Researcher: The target is the bacterial HTH-type transcriptional regulator MgrA, with this sequence: MQTQNICHDVLVELRKIMRAIDLHSKKLMQSFGLTGPQMIILKEIIKAERMPISLLAKNASLSHATVTSILDRLAKKEYVVRVRDVEDKRKIYVQASEQAKELISRAPALLQENFIEEFIKLEDWEQSLLLSSLQRIASMMNAKKIDASPILINHDIE

The starting minibinder is: MSDEEFREVAERAIRIVRENSDRERIERQLLRAMRDFDNEDLEELMSRIYRSGNFFLAFILYSIV

Co-folded model of the target and the binder:
């Protein structure tokens, strides 16, 4: 009985987290026409004025494949350009367009930025606890979702 | 994009996650499966996956696209 209540509370918190992410993503799409990762990458480029792709991937904690995919989408919208280094033609860096800089100047703090700002203030033990808990939950949910039917149905949580 | 097209891609994404244990392989295959989606279709796909309760897949997609 008490374990069932704790399980329910965990599921409620997970749904709250996902709802916040979904709402933020919809707001970004409506206001800027970009996804969250696209906004993050674009903000990083603008902050540095120009940036090598490898450093961008490192700074954003994303794979090179993911960053390349995001850059392709931003380039298609004419928000970034790729430029070869004059001295080393094997080096490619990215720059934001003036249109992109203007767009981002109106952007609010991103959900991830606010989370990171608060998370880094926590003591080491609490950071470790949160990470371990989420890793364990993610492992459990991945196994459960592997067994789910192709048609996914929302679960009632209240 | 049609409801059936969203469903088919969502089912493909679920299979990719189910059939692979390597995160980088999962990411590459997911990115490939969604290569032809514009941003509005990506957002709709992610929102549909979230509403269906597949939170792990939704979180992965919100992180990489």
């Amino acid at each position: 009985m008490q374990t069932q209540n704790i399980c329910h509370d965990v599921l409620v918190e997970l749904r709250k987290i996902m709802r916040a992410i979904d709402l933020h993503s919809k707001k970004l799409m409506q206001s800027f026409g970009l996804t969250g990762p696209q906004m993050i990458i674009l903000k990083e480029i603008i902050k540095a004025e120009r940036m090598p792709i490898s450093l961008l991937a490192k700074n954003a904690s994303l794979s090179h494949a993911t960053v390349t995919s995001i850059l392709d989408r931003l380039a298609k919208k004419e928000y970034v350009v790729r430029v070869r280094d004059v001295e080393d033609k094997r080096k490619i860096y990215v720059q934001a367009s003036e249109q992109a800089k203007e767009l981002i100047s109106r952007a609010p703090a991103l959900l991830q930025e606010n989370f990171i700002e608060e998370f880094i203030k926590l003591e080491d033990w609490e950071q470790s606890l949160l990470l371990s808990s989420l890793q364990r939950i993610a492992s459990m949910m991945n196994a459960k979702k592997i067994d789910a039917s192709p048609i996914l149905i929302n679960h009632d949580i209240e | 994009m049609s409801d059936e097209e969203f469903r088919e891609v969502a089912e493909r994404a679920i299979r990719i996650v189910r059939e692979n244990s390597d995160r980088e392989r999962i990411e590459r295959q997911l990115l490939r499966a969604m290569r032809d989606f514009d941003n509005e279709d990506l957002e709709e796909l992610m929102s549909r996956i979230y509403r269906s309760g597949n939170f792990f897949l939704a979180f992965i997609l919100y992180s990489i696209v």

Modeller: All structures and binding effects here are computed estimates that would need confirming by experiment.

Researcher: What happens when the binder takes M34Y, M46E and I64V together?

Modeller: The combination is predicted to be very harmful. In the starting binder, the Met34 backbone hydrogen-bonds to target Arg73, Met46 grazes target Ser25 and Thr35, and Ile64 rests on target Thr66. The candidate has no reliable bound pose, so its contacts cannot single out a cause.

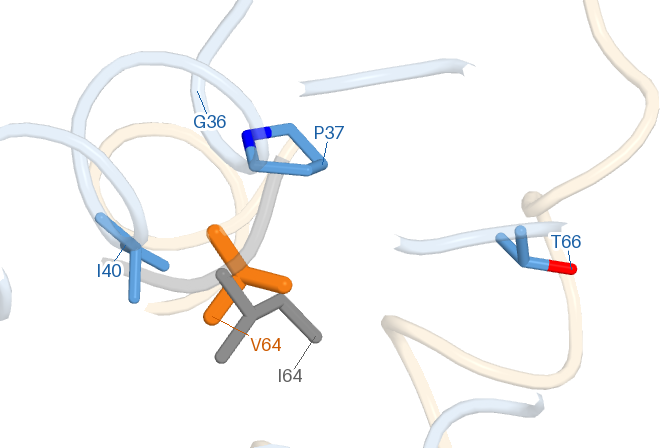
I64V near target Pro37 and Thr66, with the old side chain gray, the new one orange and target residues blue. Throughout, dashed lines are the polar contacts of just the one model drawn; the description keeps to bonds found in a majority of the models.

Researcher: What about E11K, L31F and Y50F?

Modeller: These are predicted to be strongly harmful, and the binder shifts. Its position 11 has no lasting target contact either way. Phe31 keeps target Thr66 and Ser69 but loses Ala65, while Phe50, lacking the tyrosine hydroxyl, keeps target Met18 and Arg19 but loses Asp22. Either loss could contribute.

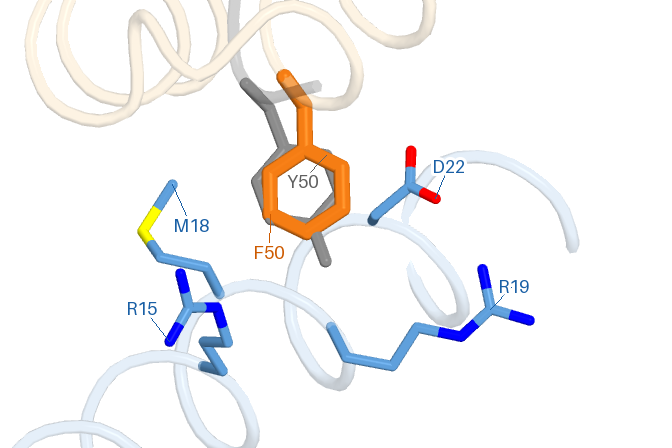
Y50F beside target Met18, Arg19 and Asp22.

Researcher: And E27W alone, in the binder's second helix?

Modeller: It is predicted to be very harmful. Binder Glu27 hydrogen-bonds to target Ser63 and Thr66, and with tryptophan no dependable pose emerges. A bulky indole probably cannot replace a carboxylate that accepts hydrogen bonds from hydroxyl groups.

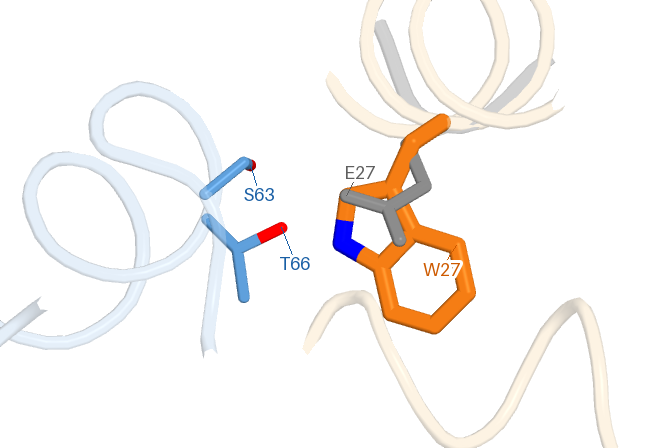
E27W laid onto the earlier design's pose, near target Ser63 and Thr66.

Researcher: How do L42F, R51Q and A58L fare?

Modeller: Together they are predicted to be severely harmful. Binder Leu42 lies against target Arg73, Arg51 sits near target Lys26, and Ala58 just reaches target Met18. Larger side chains at 42 and 58 might crowd the interface, but the candidate's placement is too uncertain to tell.

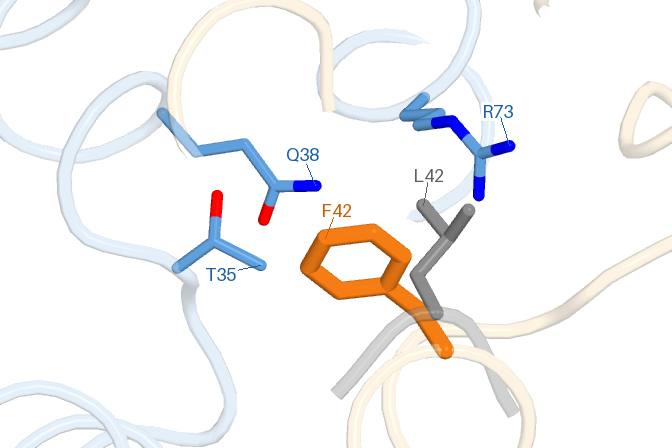
L42F near target Thr35, Gln38 and Arg73.

Researcher: Suppose the binder gets Y50E, N54H and V65L.

Modeller: That set is predicted to be harmful, though less drastically. Binder Glu50 keeps target Met18, loses the tyrosine's packing on Arg19 and Asp22, and may repel the acidic Asp22. His54 finds no steady partner, and Leu65 preserves the backbone hydrogen bonds to target Thr35 and Gln38. The binder moves, bringing its Phe56 against target Met141.

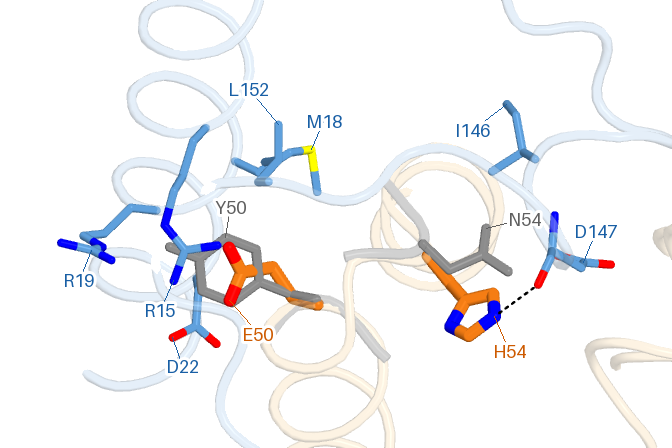
Y50E and N54H with target Met18, Arg19, Asp22 and Leu152.

Researcher: What do R7K, S47L and R51Q do?

Modeller: The prediction is that they are very harmful. Binder Leu47 cannot make the serine's hydrogen bond to target Lys26 and only brushes Asp22. Neither Lys7 nor Gln51 holds a target contact. Binder Glu43 also stops packing against Lys26, and Tyr50 against Asp22, suggesting a looser fit along the binder's third helix.

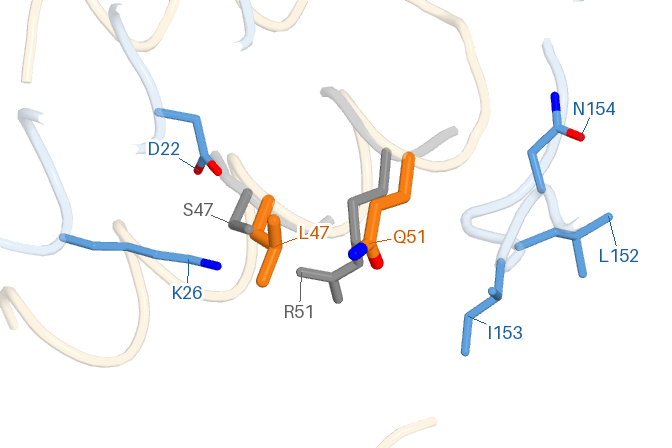
S47L and R51Q near target Asp22 and Lys26.

Researcher: How about N39L, Y50Q and F56M?

Modeller: This candidate's substitutions are predicted to be highly harmful. Binder Leu39 still meets target Met29, but lacks the amide that hydrogen-bonds to Gln38 and the Gly33 backbone. Gln50 retains only target Met18, and Met56 contacts target Ala143 instead of Asn142. The pose changes and packing is lost at binder Leu31, Glu40 and Leu42, so the damage is hard to apportion.

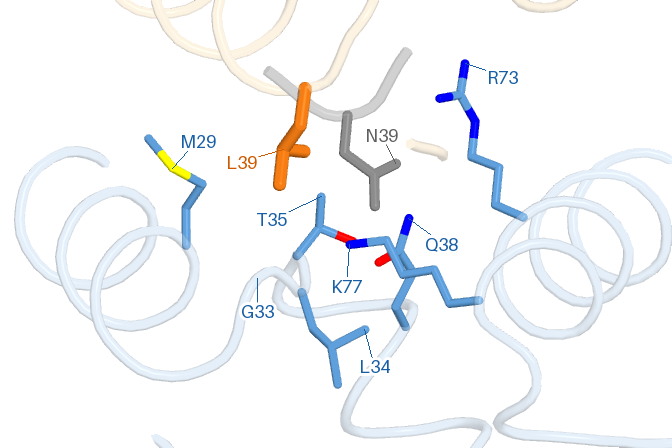
N39L among target Met29, Gly33 and Gln38.

Researcher: And S47K with F56Y and I64A?

Modeller: They are predicted to be very harmful, leaving no trustworthy pose. Lysine removes binder Ser47's hydrogen-bonding hydroxyl beside target Lys26, tyrosine adds a hydroxyl to the ring facing target Asn142, and alanine shortens the side chain on target Thr66. Any of these might matter.

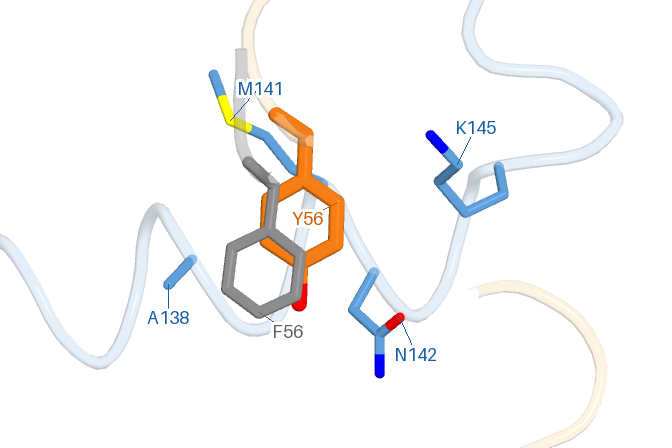
F56Y near target Met141, Asn142 and Lys145.

Researcher: What does M34V do by itself?

Modeller: It is predicted to be harmless, with little change either way. Binder Val34 makes the same backbone hydrogen bond to target Arg73 as methionine, which probably explains the tolerance. With no gain, the starting design remains the current lead.

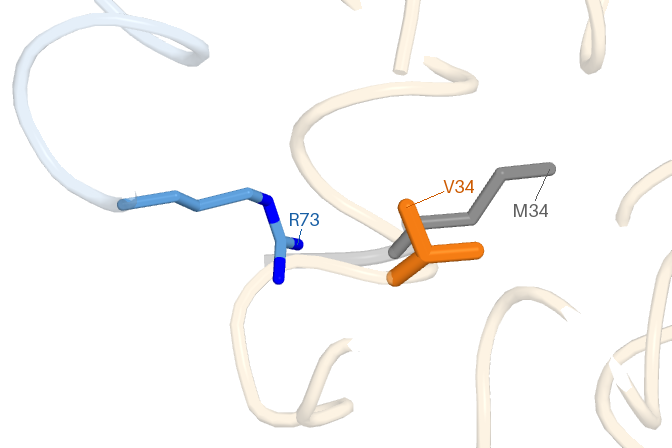
M34V beside target Arg73.

Researcher: And Y62L, in the binder's fourth helix?

Modeller: This one is predicted to be severely harmful. Binder Tyr62 spans target Met18, Ile21, Asp22 and Ser25, and hydrogen-bonds to Asp22. Leucine keeps only Ile21. The binder shifts, its Phe55 reaching target Leu14 while its Phe59 leaves Ile21 and its Glu43 loses hydrogen bonds. Tyrosine seems to suit this mixed surface by offering both a broad ring and a polar tip.

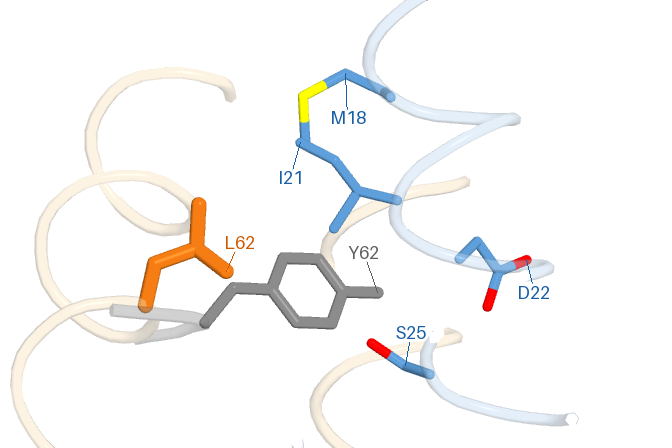
Y62L against target Met18, Ile21, Asp22 and Ser25.

Researcher: What is the effect of R51T?

Modeller: A very harmful one is predicted. Binder Arg51 sits near the similarly charged target Lys26, whereas Thr51 has no steady target contact. Removing a repulsion would ordinarily help, so the contacts do not explain this. Threonine's lower preference for helices is one possibility.

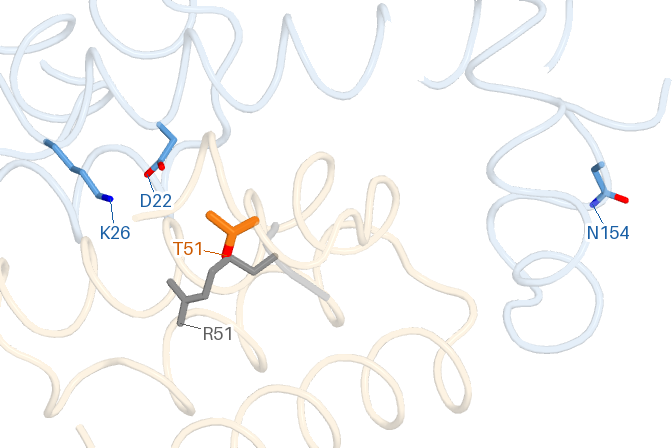
R51T near target Asp22, Lys26 and Asn154.

Researcher: How does F55M compare?

Modeller: It should be harmless, with predicted binding about level. Binder Phe55 lies on target Arg15 and Met18, and methionine keeps Met18 while trading Arg15 for Leu14. A flexible nonpolar chain appears to serve as well as a ring. The current lead stays.

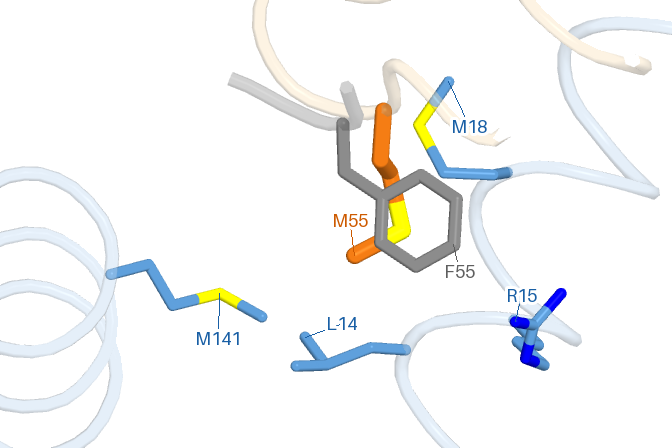
F55M near target Leu14, Arg15 and Met18.

Researcher: What about R28E, L31T and S52N?

Modeller: The trio is predicted to be strongly harmful. Binder Glu28 settles against target Ala65, but the smaller Thr31 loses that residue, and Asn52 gives up a faint touch on target Asn154. In the altered pose, binder Glu27 gains contact with target Ser63, while Ile64 leaves target Thr66 and Glu43 loses its bond to the Lys26 backbone. The gains apparently fail to compensate.

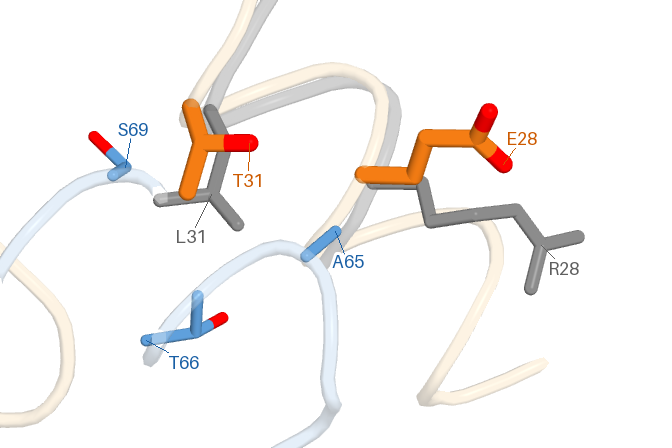
L31T and R28E beside target Ala65, Thr66 and Ser69.

Researcher: And E11R, N54H and F55L?

Modeller: These are predicted to be helpful, and the candidate becomes the current lead. Binder Arg11 has no steady contact here, His54 grazes target Asn154 and Ile157, and Leu55 lightly touches target Arg15, Met18 and Ile151. Binder Ala10 and Ser52 now both pack against Ile157. Engaging the target's C-terminal tail may explain the gain, though no single substitution can claim it.

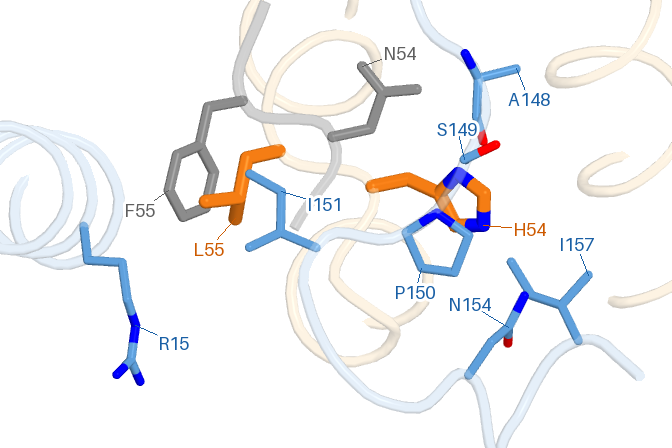
F55L and N54H with target Arg15, Ile151, Asn154 and Ile157.

Researcher: What does M46K do on that background?

Modeller: It is predicted to be helpful, so it joins the current lead. Binder Lys46 only skims target Ser25 and Thr35, as methionine does. Binder Asn39 gains packing on Thr35, while Glu43 loses its contacts with target Lys26 and its unfavorable closeness to Asp22. The benefit may be indirect, perhaps through easing that repulsion between acids.

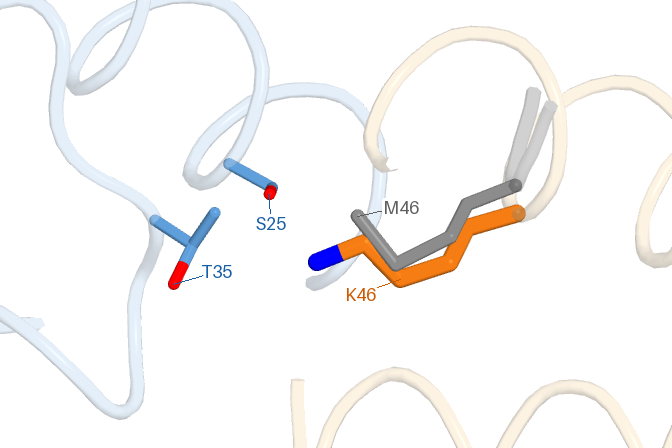
M46K near target Ser25 and Thr35.

Researcher: And E43L?

Modeller: The prediction is harmless, with no real gain, so Glu43 stays. Binder Leu43 gives up the hydrogen bond to target Ser25 but packs against Ser25, Lys26 and Met29. Binder Glu27, Phe56 and Phe59 also pick up target Ser63, Met141 and Ile17, respectively. The added contacts may offset the lost bond.

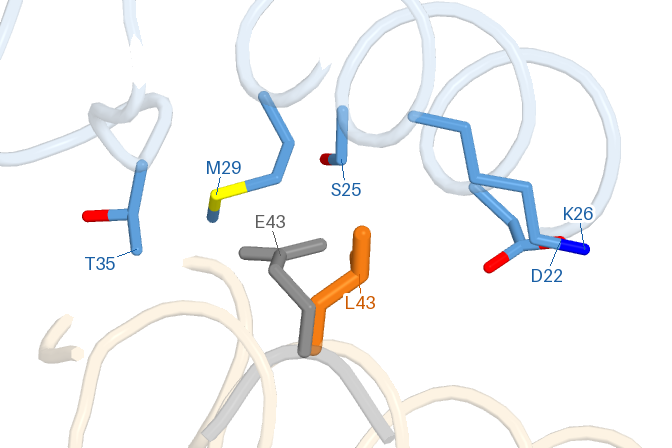
E43L beside target Ser25, Lys26 and Met29.

Researcher: How do R18K, L31F and S63D fare?

Modeller: They are predicted to be very harmful. Binder Lys18 has no lasting target contact, and Asp63 grazes target Pro37 and Leu62 as serine does. Phe31 again loses target Ala65, the pose shifts, and binder Ala10 leaves target Ile157. The ring may fit poorly at 31, but it is not tested alone.

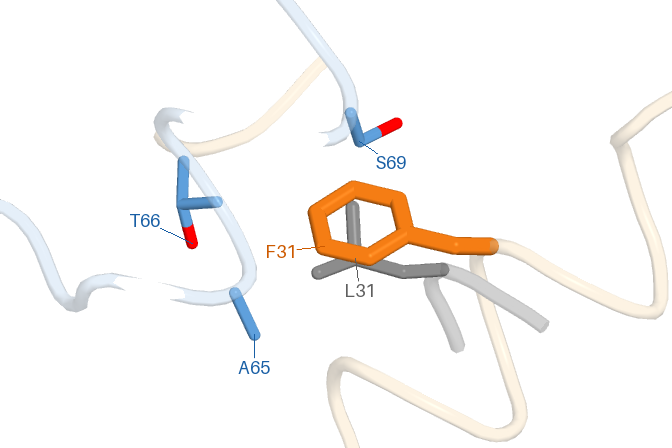
L31F near target Ala65, Thr66 and Ser69.

Researcher: What about R7E, E43L and S47R?

Modeller: Overall they are predicted to be harmless, and the current lead is unchanged. Binder Arg47 forms a salt bridge with target Asp22 but also approaches the positive Lys26, while Leu43 keeps the packing on target Ser25 and Met29 without the hydrogen bond. Glu7 loses a light touch on the target's tail, and binder Ala10 leaves Ile157. Gains and losses may cancel.

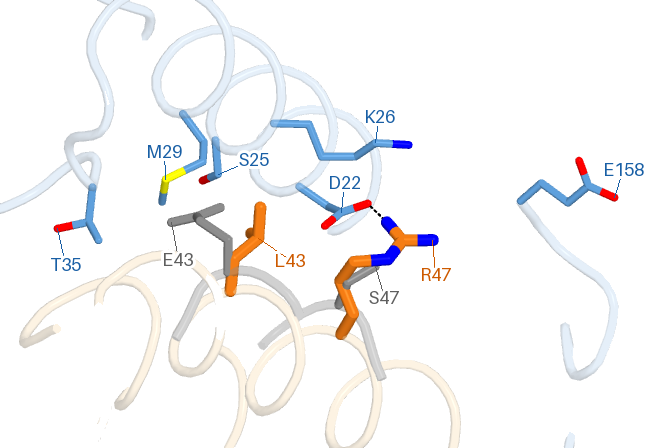
E43L and S47R with target Asp22, Ser25, Lys26 and Met29.

Researcher: And E27M?

Modeller: It is predicted to be strongly harmful. Binder Met27 loses the hydrogen bond to target Thr66 and only brushes Leu62 and Thr66, although binder Phe59 gains target Ile21. Taken with the tryptophan result, this suggests the position needs a good hydrogen-bond acceptor.

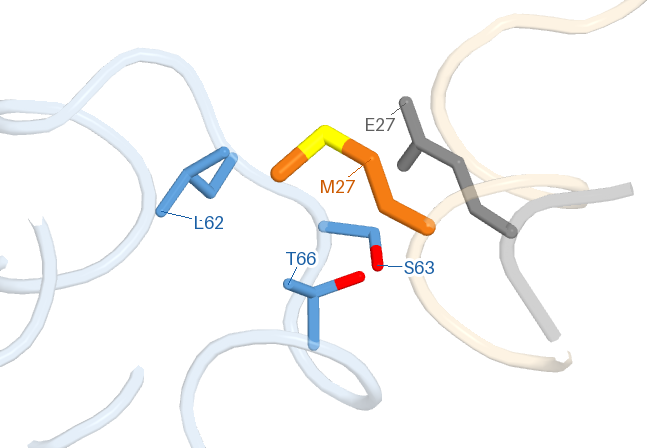
E27M near target Leu62, Ser63 and Thr66.

Researcher: Which design comes out best overall?

Modeller: The one carrying E11R, M46K, N54H and F55L, which is predicted to bind better than the start and has a confidently modelled interface: MSDEEFREVARRAIRIVRENSDRERIERQLLRAMRDFDNEDLEELKSRIYRSGHLFLAFILYSIV

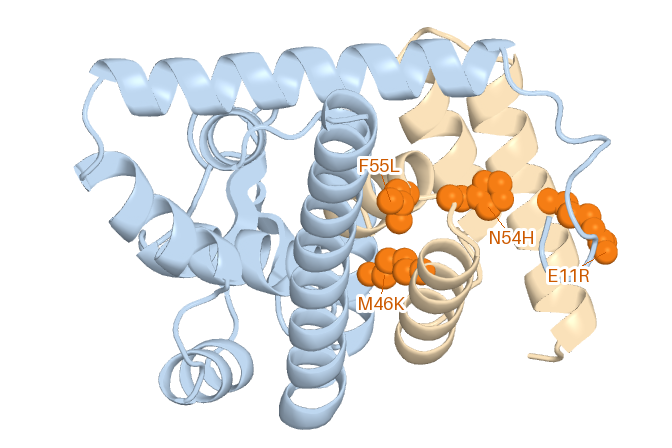
The whole final complex, with the target pale blue, the binder pale orange and side chains that differ from the start as orange spheres.

Researcher: What does this target want from a binder?

Modeller: The predictions favor tyrosine at binder position 62, covering the target surface from Met18 to Ser25 and bonding to Asp22, and glutamate at 27, bonding to target Thr66. They also favor keeping Arg51, for unclear reasons, and lysine over methionine at 46. Binder Leu31, Asn39, Tyr50 and Ile64 look worth preserving, though that evidence comes only from combined substitutions.

Contact with the target's tail also appears favorable. In the final model, binder Ala10 and Ser52 rest on target Ile157, and binder Arg11 hydrogen-bonds to the Glu158 backbone. There is some freedom in the binder, with valine tolerated at 34, leucine at 43, and methionine or leucine at 55. The predictions argue against nonpolar replacements at 27, giving up the tyrosine at 62, and assuming that removing a like charge must help.